# Substitutions at the interface of a nanobody and an acyl carrier-related protein

The starting design is a 115-residue nanobody that sits against helices and adjoining loops of its target, a peptide maturation system acyl carrier-related protein from Lachnospiraceae (possibly a single domain). All structures and changes in binding described here are predictions, with no measurement behind them.

Target: MEDNRTSIKKRLDDIFIEKMGYLVNRLTNDQRSKSLLSDSAGMQARDLLKLYMELENEFHIDFNPLVLDGNFDKYDCLLGYIVRKTGEKNVN

Starting design: QVQLQESGGGLVQAGGSLRLSCAASGSIPRLHFDTWYRQAPGKQREWVATMISPRTTAYASSVEGRFTLSRDNAKNTVYLQMNSLKPEDTAVYYCNLETVDGEYWGQGTQVTVSS

In silico complex, binder last:
């Protein structure tokens, strides 16, 4: 049985590749813990904003950068946040 | 329409500090980033810092540890605190508001660091 993280990771990577044209599957483990805006990762700020819009649509979660506090310029942080929020499905 | 106004530039000795301000007015889109760029004479414009969230900023390696970005949401104003300034920090500094559909630029403010 496929765990929730593996399914979410596939959906996240598909958005990067299909919607953004960003080959996220070529990031090293080290690069996934560092900013996507860095020179080595090469994502532009506008691209990150477009990604946020696509993630809001796909996962039905909020990415408003004025209120959402997190390191969501980092792949590992994005994935962790999405896994946590979709795993919570209901607010207690 | 968004308008950006920088202030706080000037002349300072190496090792000194300056605080730049970027005040935003108009209809500011929900999804946006506040960014600083700089351009030294004869060089291409260089990314400095982008505010990712209220307490998280991505910095260029050349300024990390020396520059700090902060935001006053009530005033729609972003501050760039520049410490331990070096002559190579000499540039025109531009604030930028990046949105999904485009970007807005301030007019720039000159920072000159003398040795």
């Amino acid at each position: 049985m496929e765990d929730n993280r593996t399914s979410i990771k596939k959906r996240l990577d598909d958005i990067f590749i299909e919607k953004m044209g960003y080959l996220v599957n070529r990031l090293t483990n080290d690069q996934r813990s560092k900013s996507l805006l860095s020179d080595s990762a090469g994502m532009q700020a506008r691209d990150l904003l477009k990604l946020y819009m696509e993630l809001e649509n796909e996962f039905h979660i909020d990415f408003n950068p004025l209120v959402l506090d997190g390191n969501f310029d980092k792949y590992d942080c994005l994935l962790g946040y999405i896994v946590r929020k979709t795993g919570e499905k209901n607010v207690n | 329409q968004v308008q950006l106004q920088e202030s706080g530039g000037g002349l300072v000795q190496a090792g000194g500090s300056l605080r730049l301000s970027c005040a935003a007015s108009g209809s500011i889109p929900r999804l946006h980033f506040d960014t600083w760029y700089r351009q030294a004479p004869g060089k291409q414009r260089e990314w400095v810092a982008t505010m990712i969230s209220p307490r998280t900023t991505a910095y260029a390696s050349s300024v990390e540890g020396r520059f700090t970005l902060s935001r006053d949401n009530a005033k729609n104003t972003v501050y760039l605190q520049m410490n331990s300034l070096k002559p190579e920090d000499t540039a025109v500094y531009y604030c930028n508001l990046e949105t999904v559909d485009g970007e807005y630029w301030g007019q720039g403010t000159q920072v000159t660091v003398s040795s």

Numbering is sequential along each chain, without an antibody scheme. In CDR1, F33 lies against target A45, L48, L49, Y52 and P65. CDR2 reaches target L37 and the stretch from L66 to D73, while E98 and E103 of CDR3 form salt bridges with target R46. Each step alters the template, meaning the best design so far.

## 1. F33K + P54M

F33 rests on its largely nonpolar patch, and P54 in CDR2 touches target L66 and D69. The pair is predicted to weaken binding greatly and is discarded. No reliable arrangement of the complex emerges. Placing a charge among leucines is a plausible cause, but the substitutions cannot be separated.

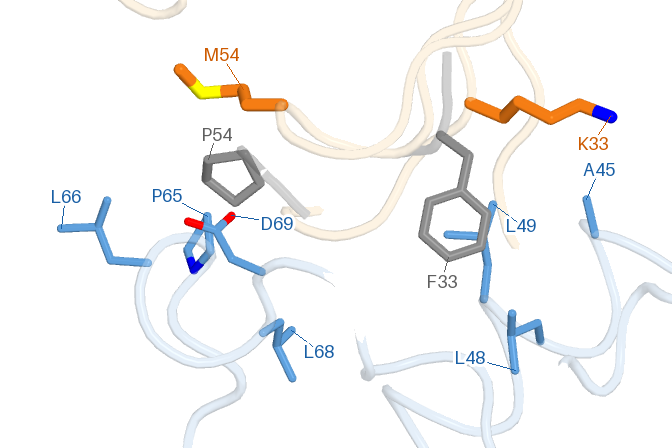
F33K + P54M near target L48, L49, L66 and D69, with old side chains gray, new ones orange and target residues blue. Throughout, dashed lines are the polar contacts of just the one model drawn; the text counts only contacts that most of the models share.

## 2. T56N

T56 in CDR2 hydrogen-bonds to target N71. Asparagine comes out ahead in the prediction and enters the template. It bonds instead to target D73 and the backbone of L68, and touches D69, while binder L31 loses contact with target M53. The longer amide side chain probably bridges these polar groups better than a hydroxyl can.

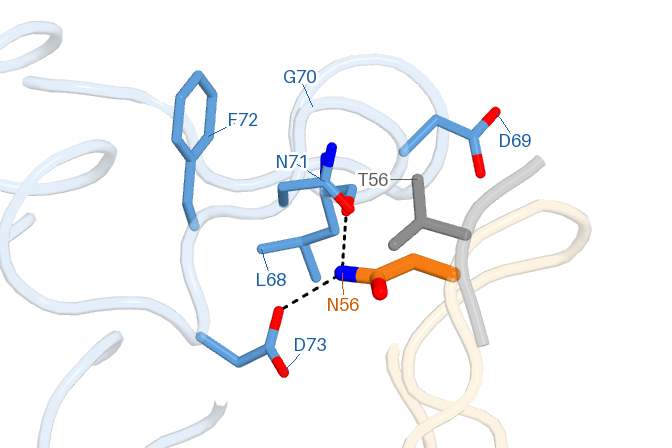
T56N beside target L68, D69, N71 and D73.

## 3. I52L

I52 in CDR2 contacts target L37, L48, L68 and D73. The substitution is predicted to be harmful, so isoleucine stays. Leucine keeps L37 and D73 but loses L48 and L68, although binder L31 regains target M53. The two side chains are isomers, which suggests that the position of the branch matters here.

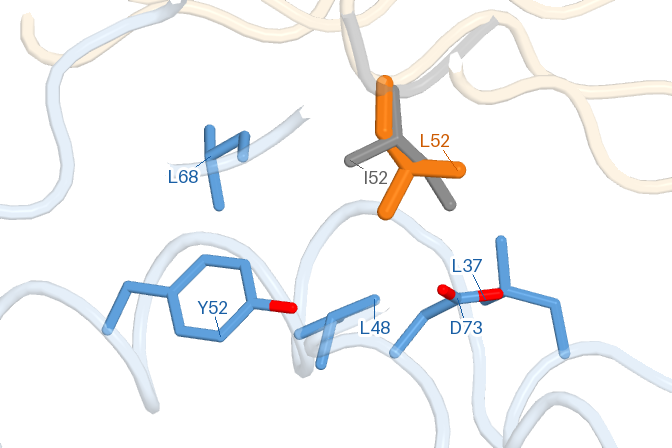
I52L among target L37, L48, L68 and D73.

## 4. V100I

V100 in CDR3 leans on target M53. Predicted binding is essentially unchanged with isoleucine, and the template stands. The new residue also meets only M53, so its extra carbon apparently finds nothing to fill.

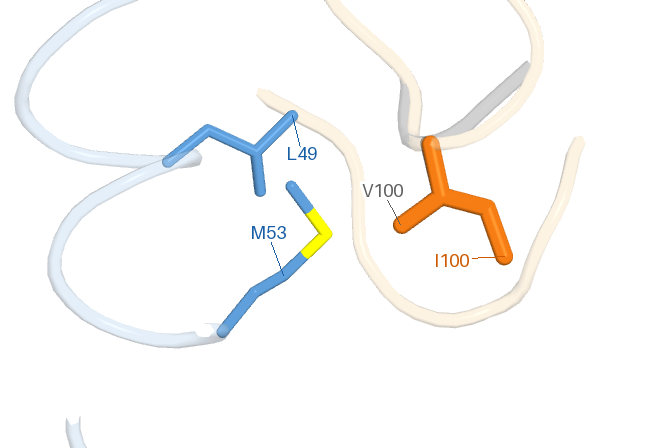
V100I with target L49 and M53.

## 5. V100P

The same valine, resting on target M53, now becomes proline. This design comes out behind in the prediction and is dropped. Proline touches target L49 as well as M53, so the contacts do not explain the loss. Its ring may restrict the backbone in a way that does not suit this version of CDR3.

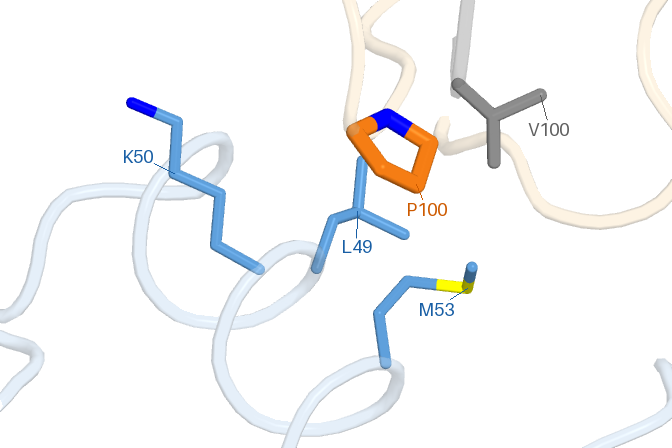
V100P near target L49, K50 and M53.

## 6. L31F + F33I

In CDR1, L31 touches target L49, and F33 covers target A45, L48, L49 and Y52. Together the substitutions are predicted to be very harmful, and neither is kept. The model gives no dependable placement for the binder. Both residues remain hydrophobic, so shifting bulk from position 33 to 31 may spoil the fit.

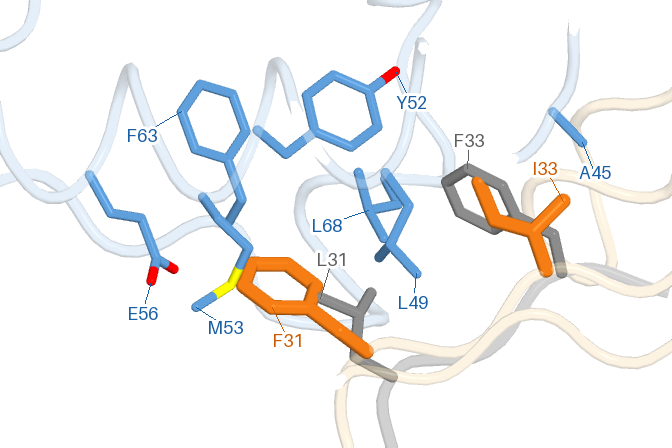
L31F + F33I facing target A45, L49, Y52 and M53.

## 7. F33I

Here F33, on target A45, L48, L49 and Y52, is replaced alone. The prediction is for weaker binding, and phenylalanine remains. Isoleucine loses target Y52, which binder L31 and I52 now touch instead, apparently without making up for the aromatic ring. The loss is smaller than in step 6, suggesting that L31F added to the damage there.

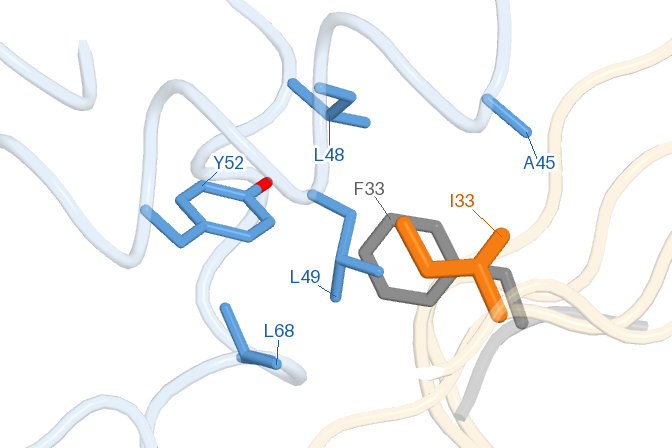
F33I against target A45, L48, L49 and Y52.

## 8. E98I

E98 in CDR3 lies against target R46 and L49, though its initial salt bridge is absent in the current template. Isoleucine is predicted to strengthen binding and is carried forward. It keeps both contacts and adds target A45. A nonpolar side chain probably suits this helical surface, including the aliphatic stem of R46, better than an unpaired carboxylate.

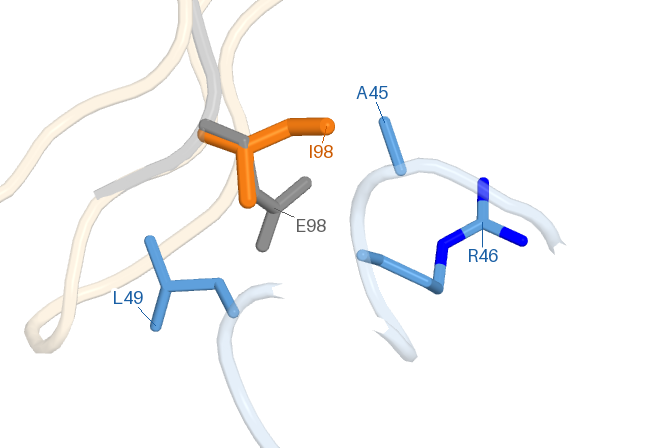
E98I alongside target A45, R46 and L49.

## 9. P54A

P54 only grazes target P65 and D69. The substitution is predicted to be harmless but brings no gain, so the template keeps proline. Alanine makes a backbone hydrogen bond to target D69, without evident benefit. The proline ring seems dispensable at this position.

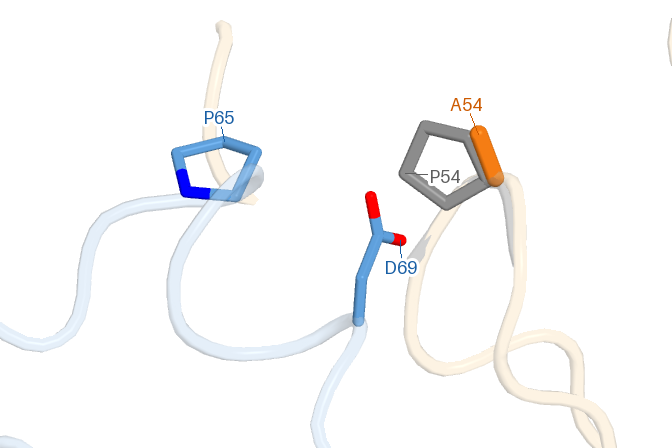
P54A next to target P65 and D69.

## 10. V100P

V100 still rests on target M53, and the substitution from step 5 is repeated with I98 in place. It comes out ahead in the prediction and joins the template. Proline touches target L49 and M53 just as before, so the contacts cannot account for the reversal. The backgrounds differ only by E98I, which suggests that proline suits the loop once isoleucine lies beside it on L49.

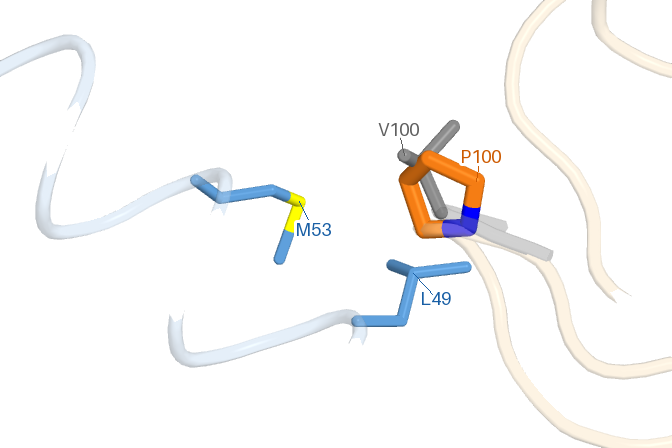
V100P beside target L49 and M53.

## 11. R30Y + A58V

R30 in CDR1 contacts target N64 and P65, and A58 in CDR2 touches target L37. The pair is predicted to be helpful, and both substitutions pass into the template. Tyrosine retains only P65, while valine adds target S35 to L37. A ring against proline and fuller coverage of the loop are both plausible benefits, but neither is tested alone.

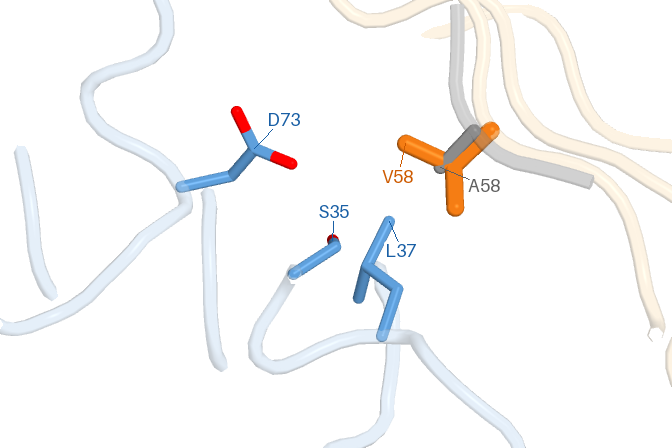
A58V with target S35, L37 and D73.

## 12. L31G + S53T

L31 sits on target L49. S53 in CDR2 nestles against target P65, L68 and D69, hydrogen-bonding to the D69 side chain and the backbones of L68 and D69. The design falls far behind in the prediction and is set aside.

Glycine scarcely reaches L49, and threonine keeps only a contact with L68, without the hydrogen bonds. Binder R55 also loses its backbone bond to target D69. Threonine's extra methyl group may crowd a tight site, although removing the leucine side chain could matter as well.

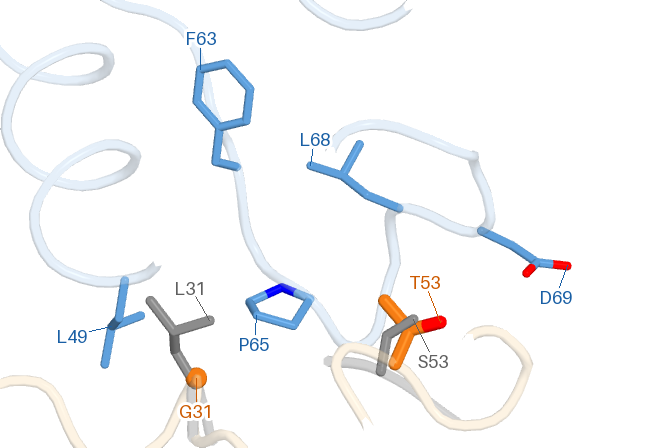
L31G + S53T near target L49, P65, L68 and D69.

## 13. V58K

V58 covers target S35 and L37. Lysine comes out level in the prediction, and valine is retained. The new side chain keeps S35 and gives up L37, gaining a hydrogen bond to target N71 and a salt bridge with D73. These polar interactions seem to offset the lost packing without exceeding it.

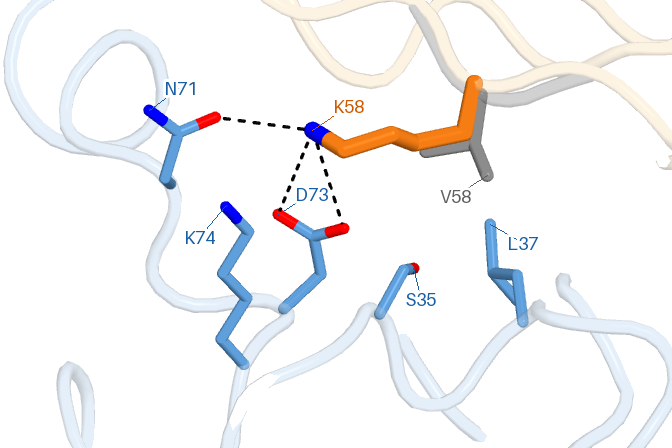
V58K among target S35, L37, N71 and D73.

## 14. Y30Q

Y30 lies on target P65. Glutamine makes no appreciable difference to predicted binding, leaving the template as it is. It only brushes P65, so close aromatic packing appears unnecessary at this position.

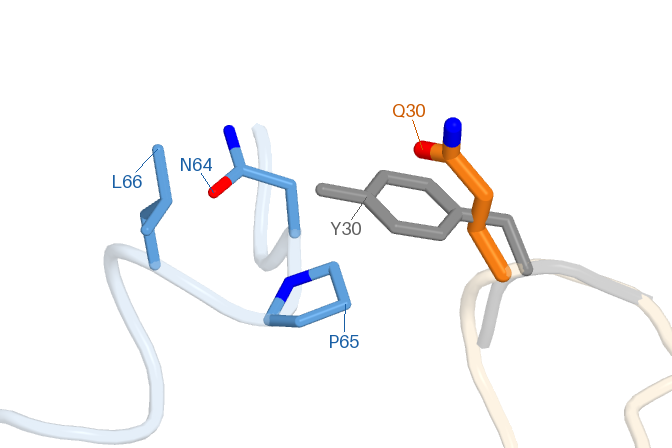
Y30Q near target N64, P65 and L66.

## 15. I52P + P54T

I52 reaches target L37, L48, L68 and D73, whereas P54 lightly touches target P65 and D69. A large weakening of binding is predicted, and the pair is not adopted.

P52 keeps only D73, and T54 makes no lasting contact. Between them, binder S53 loses target P65 and its bonds to the backbones of L68 and D69, suggesting a distorted CDR2. Steps 3 and 9 make position 52 the likelier cause, though neither substitution is isolated.

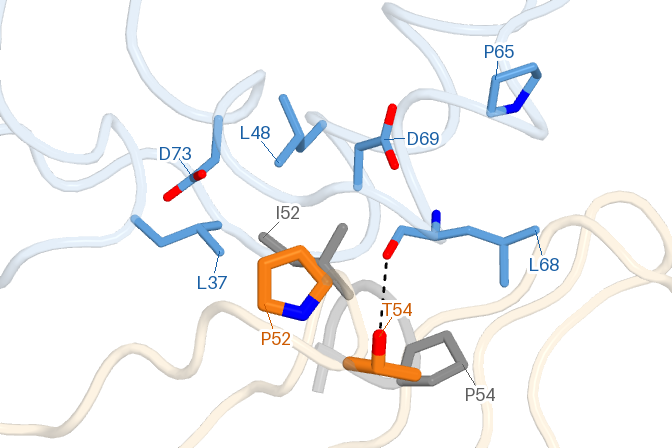
I52P + P54T with target L37, L48, L68, D69 and D73.

## 16. Y30R + S53V

Y30 contacts target P65, and S53 holds its hydrogen bonds to target L68 and D69. This combination comes out well behind in the prediction, by a large margin, and is discarded.

Arginine moves to target L66, while valine, lacking a hydroxyl, only skims P65 and L68. Binder R55 loses target D69 and I52 loses target L48, although framework W47 gains target S38. Earlier templates tolerated R30, so suspicion falls on S53V, but the pair does not prove it.

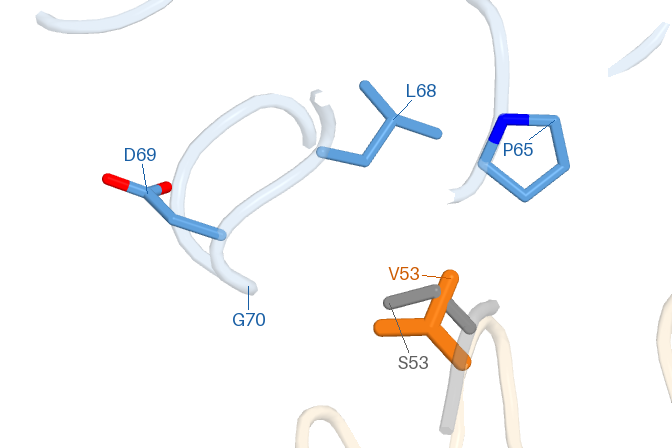
S53V beside target P65, L68 and D69.

## The final design

The best design overall is the template from step 11, carrying R30Y + T56N + A58V + E98I + V100P. Its interface is modelled with confidence, and it is predicted to bind far better than the start.

Final design: QVQLQESGGGLVQAGGSLRLSCAASGSIPYLHFDTWYRQAPGKQREWVATMISPRNTVYASSVEGRFTLSRDNAKNTVYLQMNSLKPEDTAVYYCNLITPDGEYWGQGTQVTVSS

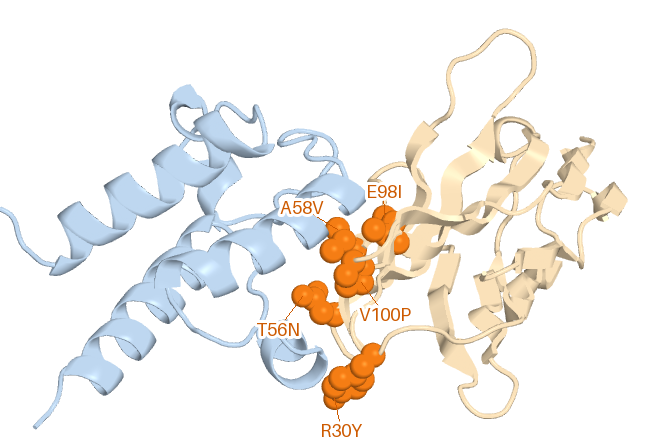
The final complex, with the target pale blue, the binder pale orange and side chains that differ from the start as orange spheres.

## What the target wants from a binder

The predictions favor nonpolar coverage of the helical surface formed by target A45, L48, L49, Y52 and M53. Binder position 33 prefers phenylalanine to isoleucine, with L31 alongside, and position 98 prefers isoleucine to glutamate. Proline at 100 is favored only with I98 present. At 52, isoleucine reaches target L37, L48 and L68 together, which leucine does not.

Around target L68, D69 and D73, the predictions favor compact polar side chains: serine at 53 and asparagine at 56, supported by the backbone of R55. Positions 30, 54 and 58 are more permissive, accepting glutamine, alanine and lysine respectively.

The changes to avoid are loss of the ring at 33, reshaping of the side chain at 52 and, more tentatively, replacement of L31 or a branched residue at 53, both tried only in pairs. Added contacts, even a salt bridge, do not by themselves ensure stronger predicted binding.